# Fitting a minibinder to a helical face of FAD synthase

How does a small protein grip a surface where short alanine and threonine side chains lie among long, charged arginines? The former offer little to hold, while the latter are flexible and well hydrated. This is the problem posed by a site on FAD synthase from Pseudonocardiaceae, approached here with a 74-residue minibinder.

Target sequence: MTAVPTQHTDAPAGIPVWHGVDEVPAGSGPCVVALGVFDGLHRGHRRIVATARATARAVARRRGLPVLLVTFDPHPARVLGTGRDTAALSTLGHRAELAADAGADAVCVLRFTRELAARTPQEFAREVLVAGLRAAAVVVGADFTFGARGAGTVGTLRELGRELGFTAHGVDLLQDAGTTCSSTHARRCLRAGDLAGAERALGRPHRVHGQRRSDRVVLEPDTALPPPGRYRALVGDRPATVEIDLRGGLRLLGAVTTGRDGTVAVTFPGAGTAAR

Starting binder: LDIEPGESMQLGDDPVTVNIDEEDEDGNDVLVIYTAIDDLSQERAERIVERLEKRLNVKITFRIEGQDIIFRPL

Modelled complex:
């Protein structure tokens, strides 16, 4: 069976989200895999998904192939301890929602462990891409690396694909005014309080998700935020002022404080600067 | 044509995948530019084809089918 699985009622993104290849339904595939970290699903990431969508139509025109976005959790740089800024531009739930909006048919989340990091490029391609996912094509950013010590490149994927029966596609990084659209750039904009720059890189206003408890929103650790201060924001769909304290705590101010507890999104529009 | 079957490329801002081994309903080979453009206008298709024409140094007569651009091998 090669059909796209039906949506699950417990998948808030509107498409299936599988945790590990063992959750992929038996008989799934072939598919086109968009492979990457995809934190924030910025404009460059969306080009990768768009290329995967075009490739899925090219590979099996009459039958169509599903596009599977394959991502990692936790962030590989956090596990490997590379010292990079890995502040989260999206939760996994938000990333899945963004993937659905970009046109993915399902998301597969690979647990990034030292065991996964130790696999050779050959082992990863054989065990995950072919045996696990039955990829007919794999689409990555042109600078993508994988496998032990980052030895695998797009070129490596092309060679393995010729051996194992998939095509590999590298997507050039999106440039905007001489600057590469990237998660690093988006995080830099946020740290500088440049919400407009972050929105330009992401292709959307930055949004965070958390648990509202009275007038506070409890966020996952390491959530990417602008600097401490007051911001004009949206809490759900409602305009509000929010305050970020020195420890990254988020407080809702004013009339919004009468809203219900529970899961909430807070959106930081690029037109707004820090409120005083 | 100097294009590998199933080659993906960037034609301007539009990521596309070209398949040069498809057959039409009469069994003739056709070339297809597959796009992810939901509302592919004639004007946008013309720009995509023009960039491909420049890359290949040929002239292309084409038609649009939904998101896709169809033409015959030269």
């Amino acid at each position: 069976m090669t059909a796209v699985p039906t949506q699950h009622t417990d998948a808030p993104a509107g498409i299936p989200v599988w945790h590990g290849v063992d959750e992929v339904p038996a008989g799934s595939g072939p598919c086109v895999v968009a492979l990457g970290v995809f934190d924030g699903l910025h404009r460059g990431h969306r080009r990768i998904v768009a290329t995967a969508r075009a490739t899925a139509r090219a590979v099996a025109r009459r039958r169509g192939l599903p596009v599977l976005l394959v991502t990692f959790d936790p962030h590989p740089a956090r596990v490997l301890g590379t010292g990079r800024d890995t502040a989260a531009l999206s939760t996994l739930g938000h990333r899945a929602e963004l993937a659905a909006d970009a046109g993915a048919d399902a998301v597969c989340v690979l647990r990034f462990t030292r065991e996964l990091a130790a696999r050779t490029p050959q082992e990863f391609a054989r065990e995950v891409l072919v045996a696990g996912l039955r990829a007919a094509a794999v689409v990555v950013g042109a600078d993508f690396t994988f496998g032990a010590r980052g030895a695998g490149t797009v070129g490596t994927l092309r060679e393995l694909g010729r051996e194992l029966g998939f095509t590999a596609h590298g997507v050039d990084l999106l440039q905007d005014a001489g600057t590469t659209c990237s998660s690093t750039h988006a995080r830099r904009c946020l740290r500088a309080g440049d919400l407009a720059g972050a929105e330009r890189a992401l292709g959307r206003p930055h949004r965070v998700h958390g648990q509202r408890r009275s007038d506070r929103v409890v966020l996952e650790p390491d959530t990417a935020l602008p600097p401490p201060g007051r911001y004009r924001a949206l809490v759900g769909d409602r305009p509000a002022t929010v305050e970020i304290d020195l420890r990254g705590g988020l407080r809702l101010l004013g009339a919004v404080t009468t809203g219900r507890d529970g899961t909430v999104a807070v959106t930081f529009p690029g037109a707004g600067t820090a409120a005083r | 044509l100097d294009i590998e079957p199933g080659e993906s490329m960037q034609l301007g801002d539009d990521p596309v995948t070209v398949n040069i081994d498809e057959e039409d309903e009469d069994g003739n080979d056709v070339l297809v530019i597959y796009t992810a453009i939901d509302d592919l206008s004639q004007e946008r298709a013309e720009r995509i084809v023009e960039r491909l024409e420049k890359r290949l140094n040929v002239k292309i007569t084409f038609r649009i089918e939904g998101q896709d651009i169809i033409f015959r091998p030269l």

All structures and effects on binding come from computation, and none is measured. Substitutions are always in the binder, and each design is built on and compared with the running best, initially the starting binder.

## The His169 edge and the helix face

What does p.Ser8His do? The binder's loop residue Ser8 hydrogen-bonds to the target's His169 and rests against it.

Prediction: The modelled interaction gets weaker, and the binder has no reliable placement. A bulky imidazole may fit poorly where the small hydroxyl meets the target's ring.

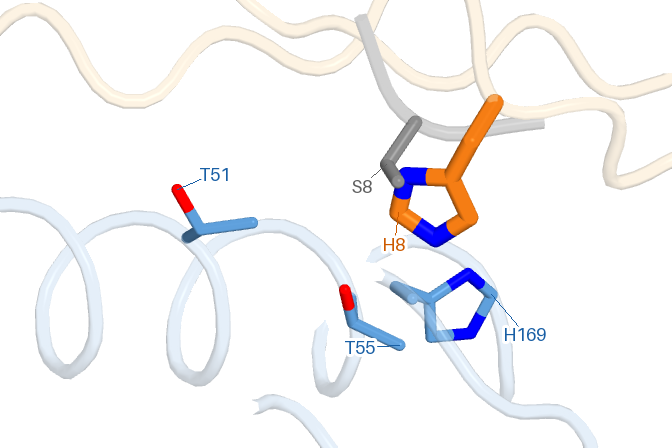
The site of p.Ser8His with target Thr51, Thr55 and His169; close-ups show the old side chain in gray, the new one in orange and target residues in blue. Dashes in these pictures mark polar contacts in a single prediction; the text counts only contacts that most of the models share.

How does p.Pro15Ser/p.Thr17Leu/p.Glu23Ser/p.Ala36Gln fare? On the binder's second strand, Pro15 lies against target Ala50 and Thr51, while Thr17 covers Ala54, Thr55 and Ala58 and hydrogen-bonds to Thr55. In the loops, Ala36 meets target Ala50 and Arg53, and Glu23 has no lasting contact.

Prediction: This gives a weaker modelled interaction, with no dependable pose. Longer side chains at 17 and 36 could hold the binder off the helix, but no single substitution can be blamed.

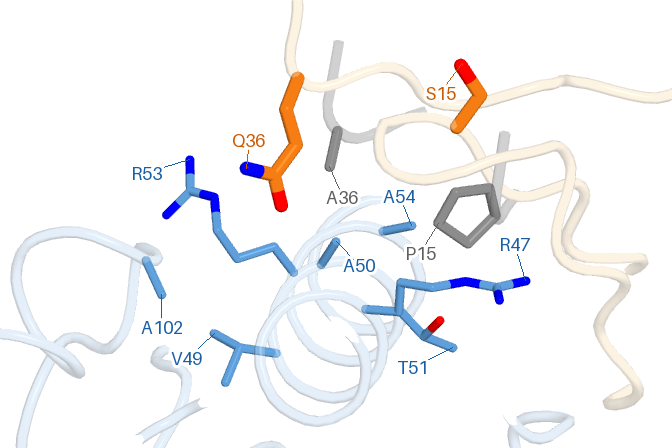
A view of p.Ala36Gln and p.Pro15Ser near target Arg47, Ala50, Thr51, Arg53 and Ala54.

## Beside Arg53 and Arg57

What follows from p.Gln67Lys/p.Asp68Leu/p.Ile70Val? The binder's loop residue Gln67 leans on target Arg57. On the fifth strand, Asp68 forms a salt bridge with that arginine, and Ile70 grazes target Arg61.

Prediction: The modelled interaction becomes much weaker, and the pose is uncertain. Removing an acid while adding a positive charge beside Arg57 is a plausible cause, though the effects are not separated.

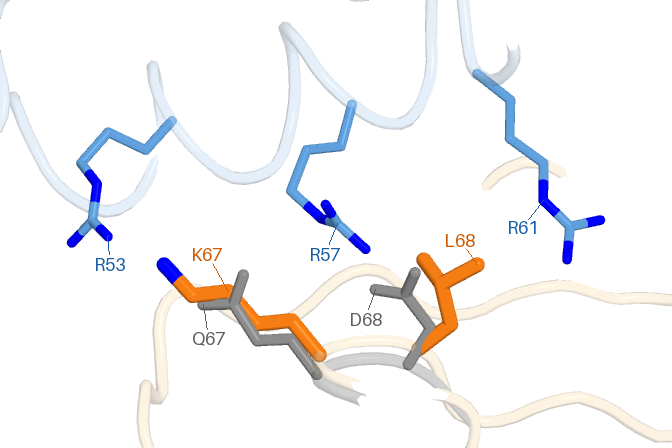
The p.Gln67Lys and p.Asp68Leu side chains, overlaid on the earlier pose, with target Arg53, Arg57 and Arg61.

What about p.Ala36Tyr alone? The binder's alanine sits against target Ala50 and Arg53.

Prediction: A much weaker modelled interaction results, without a settled pose. There is probably room for a methyl group here but not a ring, which also fits the setback in the design containing Gln36.

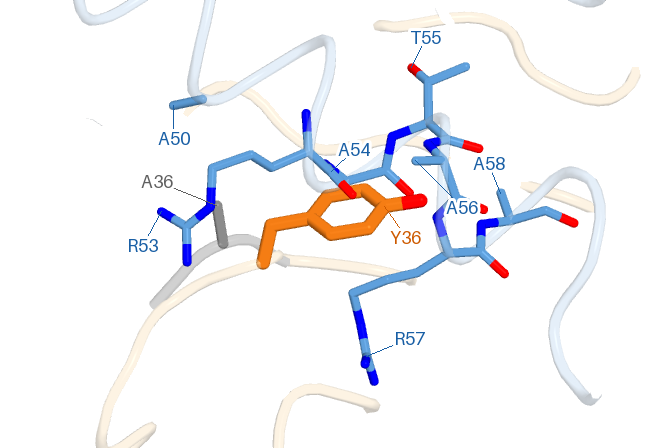
An overlay of p.Ala36Tyr on the earlier pose, beside target Ala50, Arg53, Ala54 and Arg57.

## The strands across the helix

Where does p.Gly6Ser/p.Gln10Leu/p.Pro15Lys/p.Glu23Arg lead? The binder's Gly6 skims target His169, and first-strand Gln10 hydrogen-bonds to target Arg47. Pro15 rests on target Ala50 and Thr51, while Glu23 has no regular partner.

Prediction: The modelled interaction weakens, and no trustworthy pose emerges. Leucine's side chain cannot hydrogen-bond, and added positive charge may be unwelcome near so many arginines. Either could contribute.

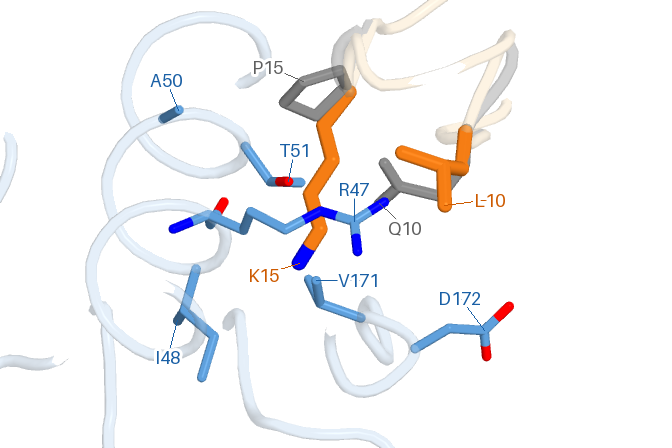
The p.Pro15Lys and p.Gln10Leu side chains, overlaid on the earlier pose, near target Arg47, Ala50, Thr51 and Asp172.

What happens with p.Thr17Ile/p.Tyr34Trp/p.Thr35Ser? The binder's Thr17 covers target Ala54, Thr55 and Ala58. Third-strand Tyr34 lies against target Ala54, Arg57, Ala58 and Arg61, and Thr35 brushes Ala54 and Arg57.

Prediction: Here the modelled interaction is far weaker, and the binder's position is unresolved. Enlarging both residues over the target's alanines may overfill the space, although their separate roles are unknown.

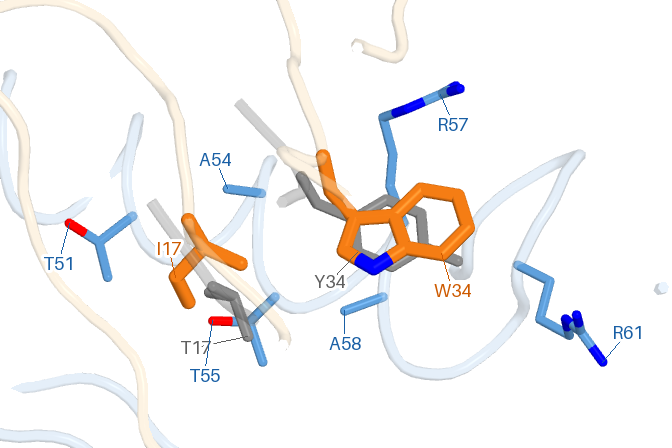
A view of p.Tyr34Trp and p.Thr17Ile with target Ala54, Thr55, Arg57, Ala58 and Arg61.

What is the effect of p.Thr17Val by itself? The binder's threonine hydrogen-bonds to the side chain and backbone of target Thr55, besides touching Ala54 and Ala58.

Prediction: The modelled interaction gets much stronger, and this design becomes the running best. Val17 keeps the same neighbors without the hydrogen bonds. Elsewhere, binder Glu7 gains a salt bridge with target Arg158, and Gln10 settles against target Arg47. Valine swaps a hydroxyl for a methyl at nearly the same size, which probably suits this methyl-rich patch. The larger leucine and isoleucine may be too big, but neither is tested alone.

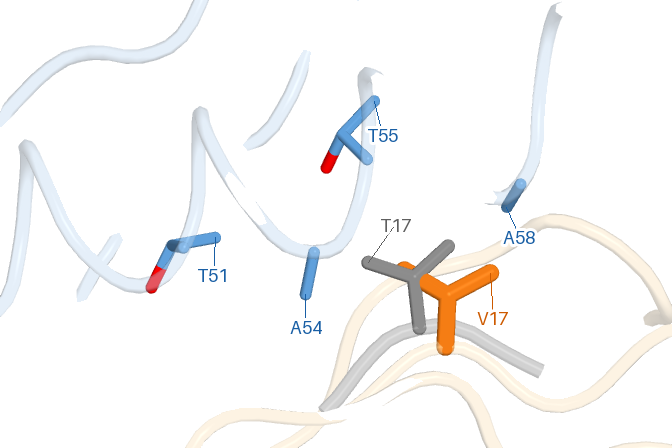
The site of p.Thr17Val with target Thr51, Ala54, Thr55 and Ala58.

How does p.Asn19Tyr compare? In the running best, the binder's Asn19, further along the second strand, only grazes target Ala58.

Prediction: The modelled interaction turns weaker. Tyr19 also just grazes Ala58. Binder Gln10 picks up target Asp172, but the Glu7 bridge to target Arg158 and the Tyr34 contact with target Arg61 disappear. The ring seems to shift the binder without adding useful packing.

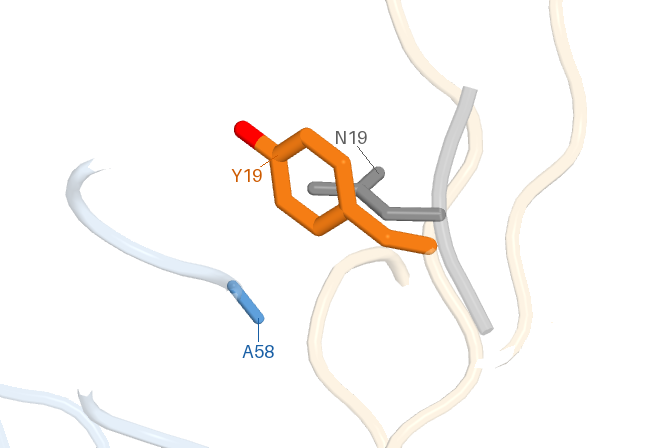
The site of p.Asn19Tyr beside target Ala58.

## The loops and the rim

What comes of p.Asp13Glu? The binder's loop residue Asp13 forms a salt bridge with target Arg47.

Prediction: The modelled interaction is essentially unchanged, so the running best stands. Glu13 keeps the charge but hardly reaches Arg47, suggesting that this particular bridge contributes little.

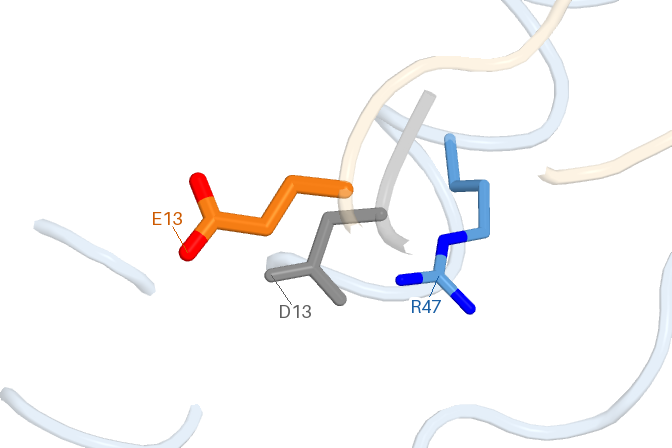
The site of p.Asp13Glu beside target Arg47.

What does p.Ser8Pro/p.Val30Ile/p.Glu50Ala bring? The binder's Ser8 touches and hydrogen-bonds to target His169. Its loop residue Val30 and helix residue Glu50 make no consistent target contact.

Prediction: A stronger modelled interaction makes this the running best, with all three substitutions carried forward. Pro8 nestles against target Thr51 and His169, while the other two stay clear. Binder Glu7 now hydrogen-bonds to His169, Asp21 leans on target Arg61, and Val17 loses touch with target Thr55. Compact, rigid proline may fit where histidine does not, but its contribution is not isolated.

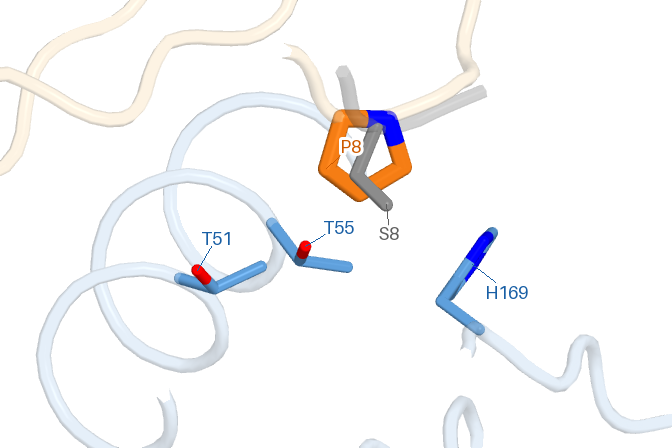
The site of p.Ser8Pro with target Thr51, Thr55 and His169.

And p.Pro15Gln? The binder's proline rests on target Ala50 and Thr51.

Prediction: The modelled interaction holds about level, and proline stays. Gln15 keeps that packing and adds a hydrogen bond to Thr51. Binder Asn19 bonds to the target's Ala58 backbone and Glu22 replaces Asp21 against target Arg61, while Gln10 loses its packing on target Arg47. Gains and losses appear to cancel, so proline itself seems dispensable.

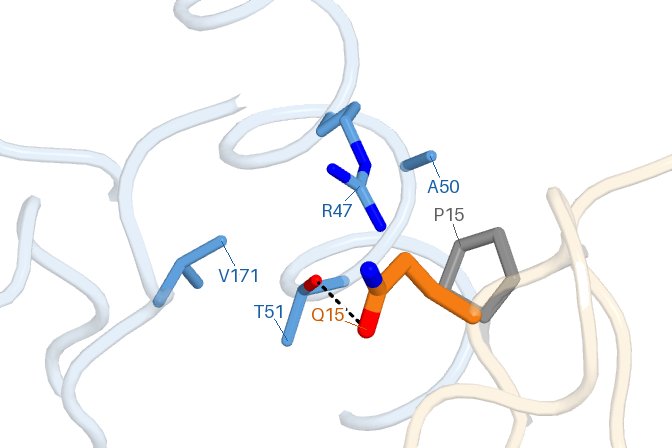
The site of p.Pro15Gln with target Arg47, Ala50, Thr51 and Val171.

What results from p.Asp2Asn/p.Ile20Glu/p.Leu31Tyr/p.Ile60Val? Binder Asp2 is in a loop and the others are on strands, none in sustained contact with the target.

Prediction: The modelled interaction strengthens, and all four pass into the running best. Only Glu20 reaches the target, brushing Arg61, while binder Asp21 loses its packing and backbone hydrogen bond with that arginine. The contacts do not explain the gain.

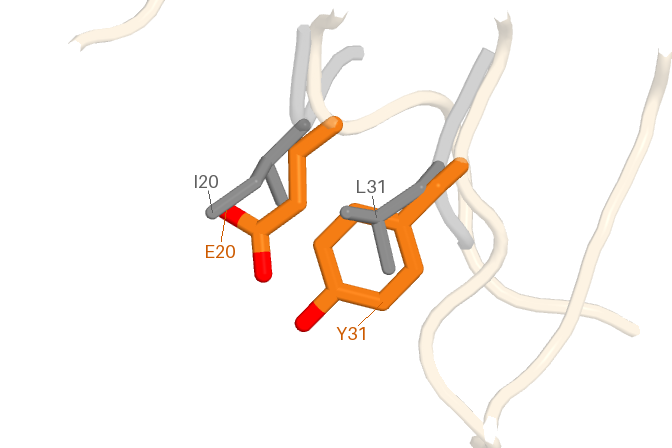
The sites of p.Ile20Glu and p.Leu31Tyr, with no target residue near enough to draw.

## Around Arg47

How does p.Gln10Ser/p.Val16Ser/p.Asp38Leu turn out? The binder's Gln10 rests on target Arg47, second-strand Val16 skims target Ala54, and loop residue Asp38 forms a salt bridge with target Arg53.

Prediction: The modelled interaction weakens sharply, and the binder adopts a different pose. Leu38 lies against target Arg43, Arg46 and Arg47, Ser16 grazes Ala58, and Ser10 has no stable contact. Losing the Arg53 bridge and the glutamine's packing may together release the earlier arrangement.

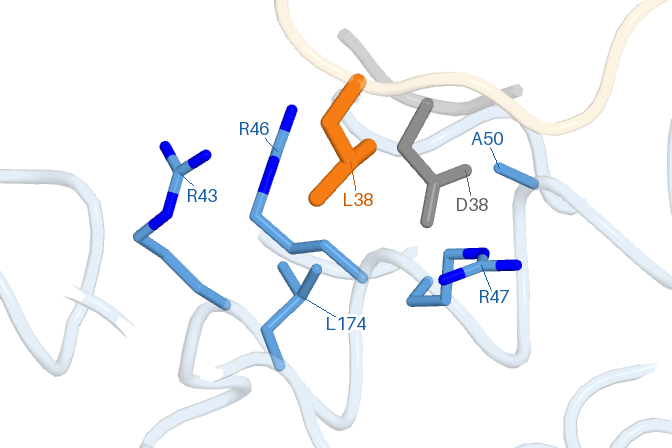
The site of p.Asp38Leu with target Arg43, Arg46 and Arg47, the old binder overlaid on the new pose.

What does p.Gln10Ile/p.Val16Glu/p.Asn19Met/p.Val32Met do? Binder Gln10 lies against target Arg47, while strand residues Val16, Asn19 and Val32 lightly touch target Ala54, Ala58 and Arg62, respectively.

Prediction: The modelled interaction is much weaker. Glu16 contacts target Thr51 and forms a salt bridge with Arg47, which Ile10 only skims, and neither methionine finds a lasting partner. Binder Thr35 gains a backbone hydrogen bond to target Arg57, but Glu7 loses its bond to His169, Pro15 leaves Ala50, and Asp21 loses its bridge to Arg62. The new pairing may come at the cost of the wider fit.

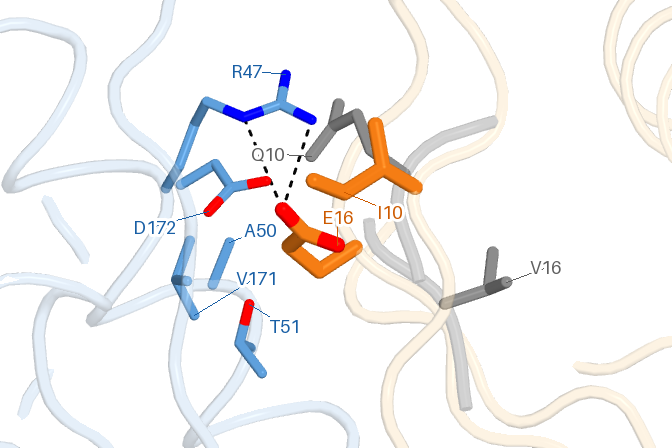
A view of p.Val16Glu and p.Gln10Ile with target Arg47, Ala50 and Thr51, the old binder overlaid on the new pose.

## What the target asks of a binder

The overall best design carries p.Asp2Asn/p.Ser8Pro/p.Thr17Val/p.Ile20Glu/p.Val30Ile/p.Leu31Tyr/p.Glu50Ala/p.Ile60Val. Its modelled interaction is much stronger than the starting binder's, and its interface is predicted with confidence.

Final binder: LNIEPGEPMQLGDDPVVVNEDEEDEDGNDIYVIYTAIDDLSQERAERIVARLEKRLNVKVTFRIEGQDIIFRPL

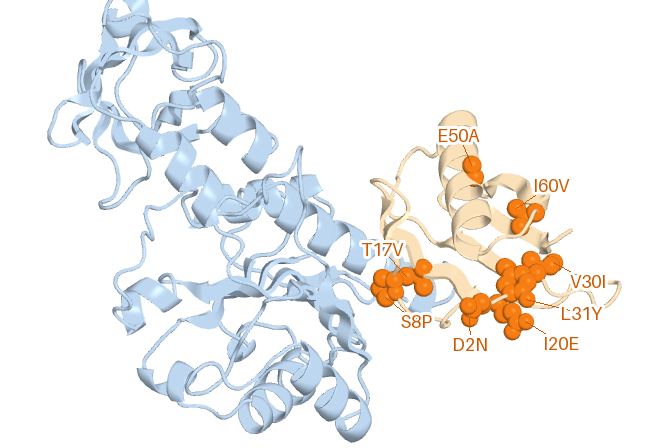
The whole final complex, with the target in pale blue, the binder in pale orange and side chains that differ from the start as orange spheres.

The predictions favor compact, nonpolar side chains against the helix. The clearest cases are binder Val17 over target Ala54 and Ala58, and binder Ala36 against target Ala50 and Arg53. Pro8 fits between target Thr51 and His169, and position 15 accepts proline or glutamine. Binder Tyr34 spreads across target Arg57, Ala58, Arg61 and Arg62, while Gln10 and Gln67 lie along target Arg47 and Arg57.

Around this center, the modelled interface pairs binder acids with target arginines: Glu7 with Arg158, Asp38 with Arg53, Asp21 with Arg61 and Arg62, Glu65 with Arg62, and Asp68 with Arg57 and Arg62. These pairs are not tested singly, and an extra one is no guarantee of a gain.

The predictions argue most directly against histidine at binder position 8 and tyrosine at 19 or 36. Less certainly, since the evidence comes from combined substitutions, they disfavor enlarging 17 or 34, replacing Gln10, removing the acids at 38 or 68, and adding positive charge near the target's arginines.